# Substitutions in a minibinder against a 4Fe-4S dicluster protein

The target is a 4Fe-4S dicluster domain-containing protein from the Asgard group.

Target sequence: MDIKIKEEYCKGCEYCIEVCPQEIFQKSKRYNEKGYNVPELNNSKSCTGCKKCELICPEMAITISKEEENKKK

Starting binder sequence: SSDELAEIYDAVVDVAAILKKNVDKMTLDELDDYEDNLIYKARKMFYEAADDEEEADEWVDKATDLAEDTFDEMRDMLQ

Backbone model:
Amino acid sequence: MDIKIKEEYCKGCEYCIEVCPQEIFQKSKRYNEKGYNVPELNNSKSCTGCKKCELICPEMAITISKEEENKKK
Amino acid sequence: SSDELAEIYDAVVDVAAILKKNVDKMTLDELDDYEDNLIYKARKMFYEAADDEEEADEWVDKATDLAEDTFDEMRDMLQ
């Protein structure tokens, strides 16, 4: 699964951390331009694609995709 | 597929419950936005998963009803 967070949209609600059954999201030490604490991905966890984080984010900052892009680089 | 549609609906139920649990952190304007965004994203997911528009519309109607009921309760809590 490919997970994108648009950190500039985030307002620090932490609902993605609460909703994720796989604990993909965790608190970070980073803050965006507006001063909100943004989440980070936990690399030791695997996303199942349940889409709850995408649904819950009030700012539409999270996108989940199943598509694996062919790497041409 | 009908399994994927049910999983999307279950995700909407779980999301609505968590948003309701956190309602004291929200304003009335934010509730309107949260409700609209939830329904919008769920609709997109149902249409991608359904075999035809009629099936998608049935699931969208169910999820919309759930969301509207939940967010009406949340508005009452903020009065």

All structures and binding effects described here are computational predictions, not experimental measurements.

## 1. V60→A

V60, in the binder's third helix, makes no lasting contact with the target. With alanine here, predicted affinity is essentially unchanged, and the starting design is kept. A60 also stays off the interface, which probably explains the indifference, although some contacts of the binder's second helix shift.

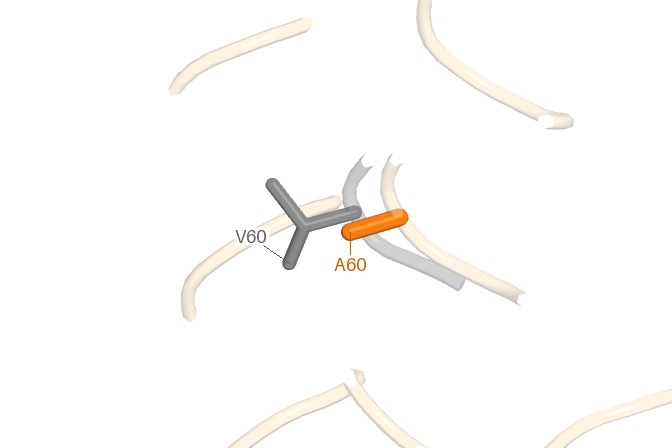
The V60→A site has no target residue near enough to draw; close-ups show old side chains in gray, new ones in orange and target residues in blue. Each close-up shows one of several predicted models, with close polar atoms joined by dashes; the text follows the consensus of the predictions, so the two can differ.

## 2. N37→H

Binder N37, in helix 2, hydrogen-bonds to the backbone of target P58 and rests against M60. Predicted affinity rises, and this mutant becomes the best design so far. H37 hydrogen-bonds to the backbone of target E54 and C57 and packs against L55, C57, P58 and M60. The imidazole ring likely suits this site because it offers both polar nitrogens for exposed backbone and a flat face for nonpolar neighbours.

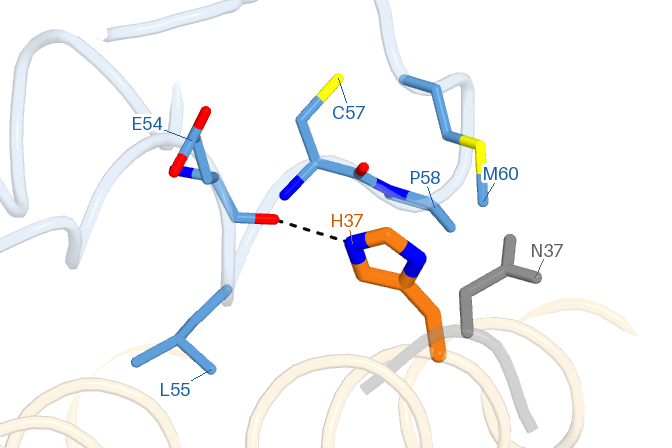
N37→H is shown with target E54, L55, C57, P58 and M60.

## 3. I18→M

In helix 1, binder I18 lies against target E18, V19 and I56. Methionine is predicted to diminish binding. It keeps these partners and also reaches target Y15, so lost contacts are not the cause. A long, flexible side chain may fit here less well than a compact, branched one.

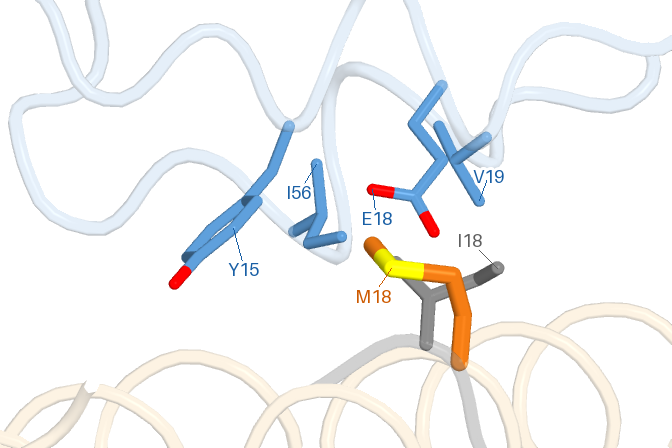
I18→M is shown with target Y15, E18, V19 and I56.

## 4. N22→A/Y34→V/H37→F

Binder N22 touches target Y15 and hydrogen-bonds to E18, binder Y34 lies against target Y15 and P58, and H37 binds the target backbone at E54 and C57. Predicted affinity falls sharply. A22 keeps only Y15, V34 scarcely reaches P58, and F37 touches only M60. The salt bridge from binder K21 to target E18 also disappears. Losing polar anchors on both helices may account for the drop, but the individual effects cannot be separated.

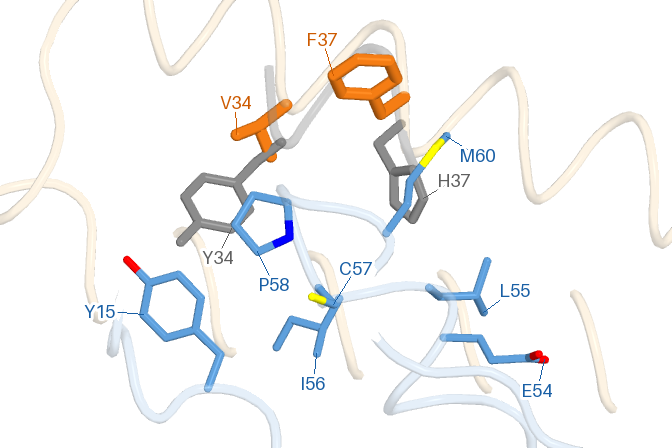
H37→F and Y34→V are shown with target Y15, E54, C57, P58 and M60.

## 5. Y34→H

Binder Y34, in helix 2, spans target Y15 and P58. On substitution with histidine, predicted affinity falls. H34 has the same partners, though binder H37 loses touch with target L55. The contacts offer only a partial explanation; the smaller, more polar ring may cover this surface less well.

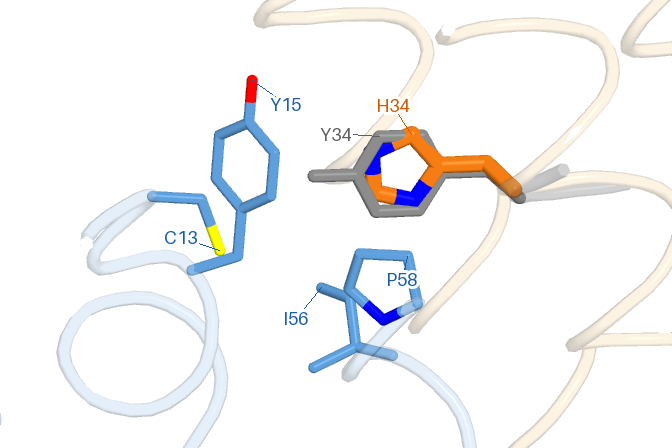
Y34→H is shown with target C13, Y15, I56 and P58.

## 6. H37→Q/Y40→F/K41→Y

Along binder helix 2, H37 binds the target backbone, Y40 rests on target M60, and K41 grazes E54 and L55. The combination is predicted to diminish binding. Q37 keeps the hydrogen bond to C57 but not to E54, and F40 leaves the target. Y41 packs against L55 and M60, apparently without making up for these losses.

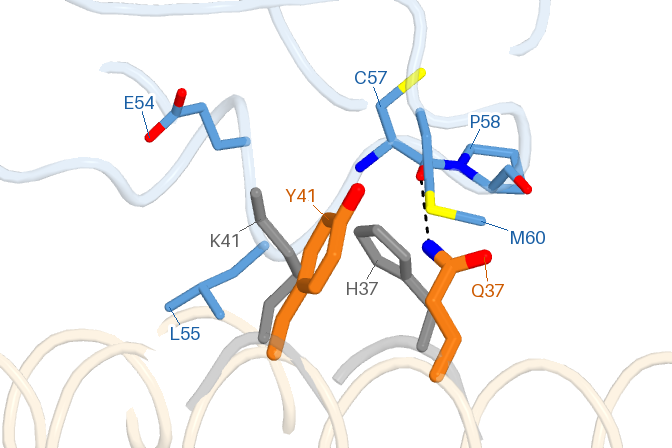
H37→Q and K41→Y are shown with target E54, L55, C57, P58 and M60.

## 7. M26→Y/Y34→F/K41→F

M26, in the loop after binder helix 1, shares target Y15 with binder Y34, while K41 lies at the edge of target E54 and L55. This mutant shows a large fall in predicted affinity. Y26 touches Y15 and P58, F34 shifts onto I56, C57 and P58, and F41 meets M60. Hydrogen bonds from binder N22 to target E18 and from H37 to target C57 are lost, suggesting that the new rings together disturb the fit.

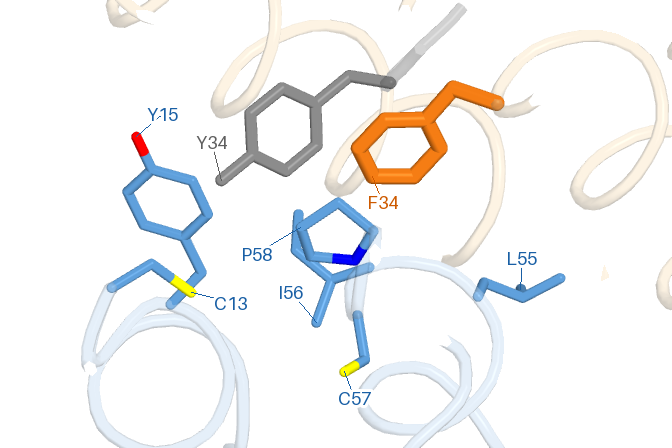
Y34→F is shown with target Y15, I56, C57 and P58.

## 8. Y34→L

Leucine replaces the binder tyrosine that bridges target Y15 and P58. Predicted affinity falls. L34 touches only P58, and binder H37 loses its hydrogen bond to target E54 and its packing with L55 and P58. The tyrosine may therefore help seat the neighbouring histidine as well as supplying surface of its own.

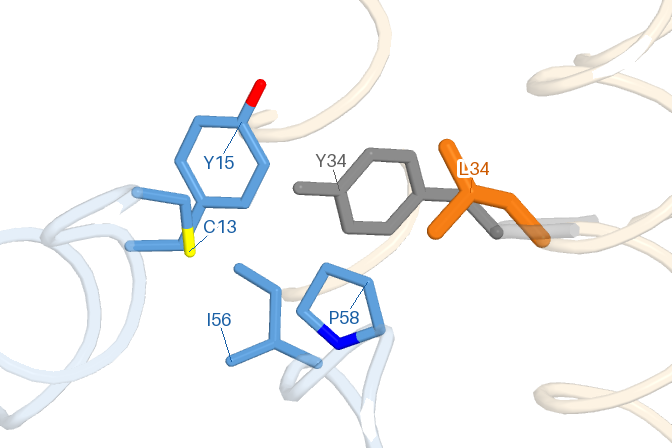
Y34→L is shown with target C13, Y15, I56 and P58.

## 9. L19→A

Binder L19, in helix 1, nestles against target Y15 and I56. Shortening it to alanine is predicted to diminish binding greatly. A19 makes no stable contact, binder Y34 gains contact with I56, and H37 loses both backbone hydrogen bonds. The leucine likely fills a hydrophobic space on which the placement of helix 2 also depends.

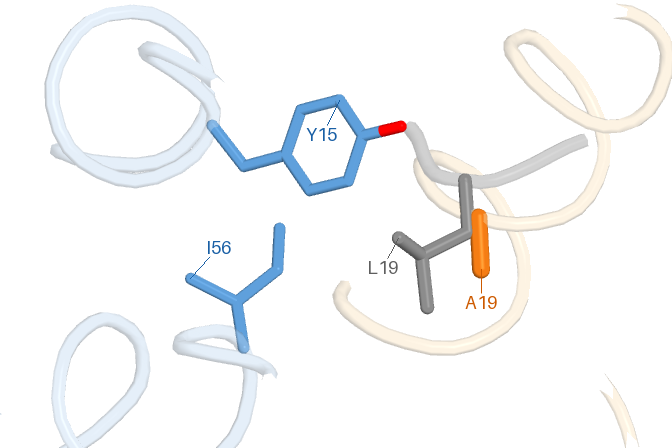
L19→A is shown with target Y15 and I56.

## 10. H37→A

Binder H37 hydrogen-bonds to the backbone of target E54 and C57 and packs against the surrounding residues. Predicted affinity falls with alanine, which retains only P58. A methyl group can neither form hydrogen bonds nor cover much surface, consistent with histidine contributing in both ways.

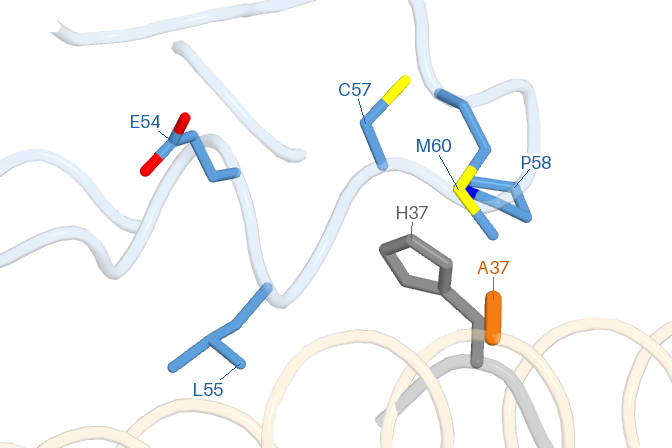
H37→A is shown with target E54, L55, C57, P58 and M60.

## 11. L19→I/K21→E/M45→W

Binder L19 contacts target Y15 and I56, K21 pairs with target E18, and M45, in helix 2, rests on target K51 and L55. Together the substitutions bring a steep fall in predicted affinity. I19 hardly reaches I56, E21 puts a negative charge beside E18, and binder N22 loses its hydrogen bond to that glutamate. W45 keeps the methionine's partners and adds E54. Poorer packing and charge repulsion are both plausible causes.

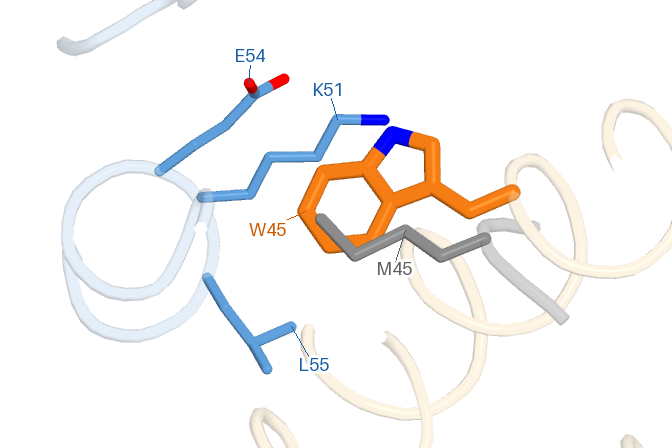
M45→W is shown with target K51, E54 and L55.

## 12. V12→E/L38→F/M45→L

These binder positions surround target L55: V12 brushes it, L38 packs against it, and M45 touches both it and K51. Predicted affinity holds steady, and the N37→H mutant remains the best design so far. Each new residue keeps its predecessor's contacts, suggesting some tolerance here, even though binder L19 and Y34 lose touch with target Y15.

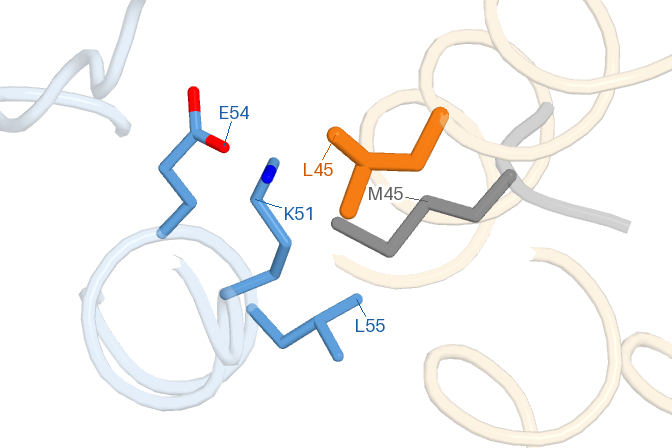
M45→L is shown with target K51, E54 and L55.

## 13. K21→R/M26→A/Y34→L

Binder K21 forms a salt bridge with target E18, M26 touches target Y15, and Y34 touches Y15 and P58. The mutant is predicted to diminish binding. R21 preserves the salt bridge, but neither A26 nor L34 reaches Y15, and binder H37 trades its hydrogen bonds to target E54 and C57 for one to P58. Y34→L is unfavorable alone and may be enough to explain the result.

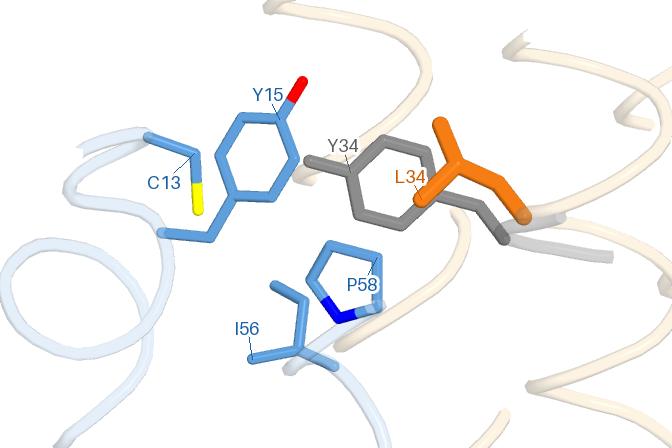
Y34→L is shown with target C13, Y15, I56 and P58.

## 14. I18→V/D33→K/E58→A

Binder I18 contacts target E18, V19 and I56; D33, in helix 2, only skims target P58; and binder E58, in helix 3, has no steady partner on the target. The combination is predicted to boost binding and is carried forward, with H37, as the best design so far.

V18 keeps the isoleucine's partners, and A58 stays off the interface. K33 packs against target P58 and forms a salt bridge with E59, despite lying near the like-charged K11. Binder K41 also settles onto target E54 and L55. The new charge pair is a plausible source of the gain, but no mutant isolates it.

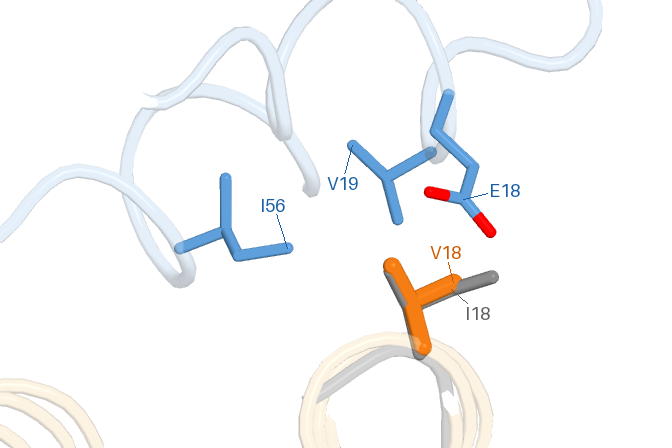
I18→V is shown with target E18, V19 and I56.

## 15. K33→L/Y34→L/Y40→K

Binder K33 engages target P58 and E59, Y34 spans Y15 and P58, and Y40 rests on M60. Predicted affinity falls markedly. L33 and K40 make no lasting contact, L34 keeps only P58, and binder H37 loses much of its packing. The combined losses probably loosen the hold of helix 2 on the target loop.

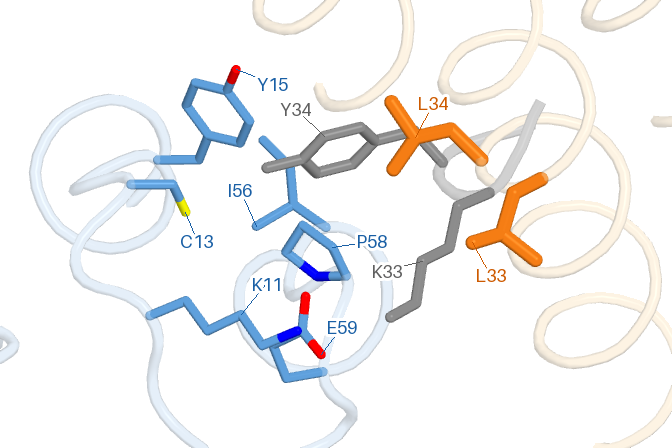
Y34→L and K33→L are shown with target K11, Y15, P58 and E59.

## 16. D14→E/Y34→H/K41→Q

Binder D14, in helix 1, forms a salt bridge with target K52, while Y34 contacts target Y15 and P58, and K41 lies against E54 and L55. There is no appreciable change in predicted affinity, so mutant 14 is retained. E14 keeps the salt bridge, H34 keeps both partners, and Q41 makes only glancing contacts. The cost of Y34→H in mutant 5 is not apparent here. The other substitutions or the changed background may offset it, but the contacts do not show how.

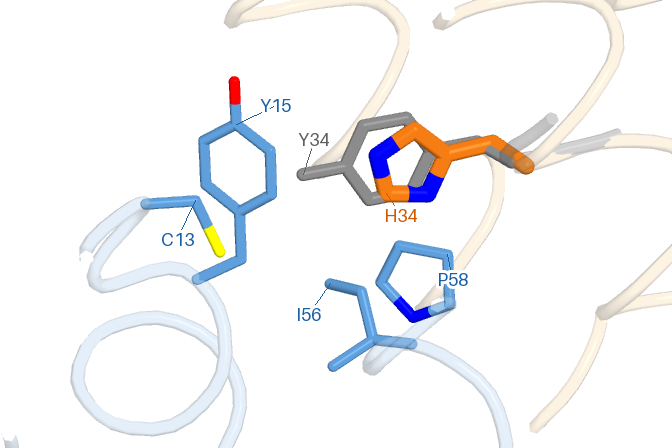
Y34→H is shown with target C13, Y15, I56 and P58.

## 17. K33→E/Y34→V/H37→V

Binder K33 pairs with target E59, Y34 covers Y15 and P58, and H37 binds the backbone of E54 and C57. These substitutions are predicted to diminish binding substantially. E33 faces E59 with a like charge, V34 keeps only P58, and V37 touches P58 and M60 without hydrogen bonding. Binder M26 also leaves target Y15. Repulsion and lost anchoring likely both contribute.

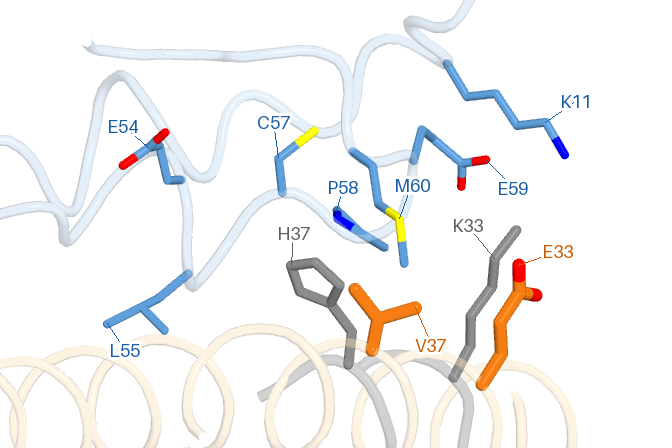
H37→V and K33→E are shown with target K11, E54, C57, P58, E59 and M60.

## The best design and the target's preferences

The best design overall is mutant 14, which carries I18→V/D33→K/N37→H/E58→A relative to the start. Its predicted affinity is far higher than that of the starting design, and its interface is modelled with confidence.

Final binder sequence: SSDELAEIYDAVVDVAAVLKKNVDKMTLDELDKYEDHLIYKARKMFYEAADDEEEADAWVDKATDLAEDTFDEMRDMLQ

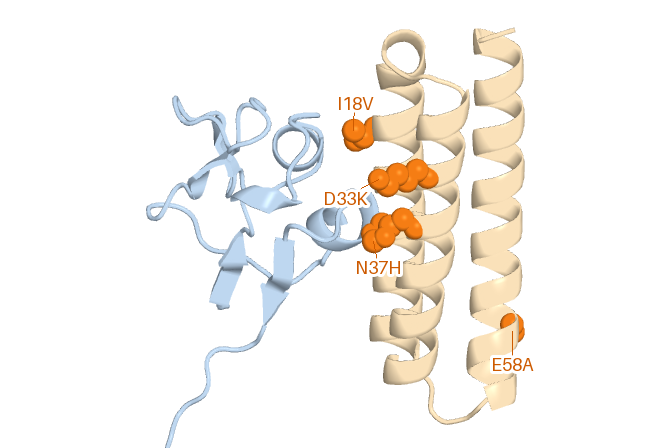
The final complex is shown with the target in pale blue, the binder in pale orange and the side chains that differ from the start as orange spheres.

The predictions favor a hydrophobic centre over target Y15, V19, L55 and I56, supplied by binder V15, a compact branched residue at 18, leucine at 19 and a bulky nonpolar residue at 38. On helix 2, they favor histidine at 37, which combines packing with hydrogen bonds to the target backbone at E54 and C57. Tyrosine is the safest choice at 34, against target Y15 and P58, although histidine is tolerated in one combination.

Around this centre, the best design has complementary polar groups: an acid at 14 for target K52, a base at 21 and asparagine at 22 for target E18, and lysine at 33 for target E59. Evidence for these comes only from combined substitutions, as does the apparent tolerance at binder positions 12, 38 and 45.

The predictions argue against alanine at 19 or 37, methionine at 18 and leucine at 34. Combinations that put acids opposite target E18 or E59, or aromatic rings at both 26 and 41, also fare poorly and are best avoided.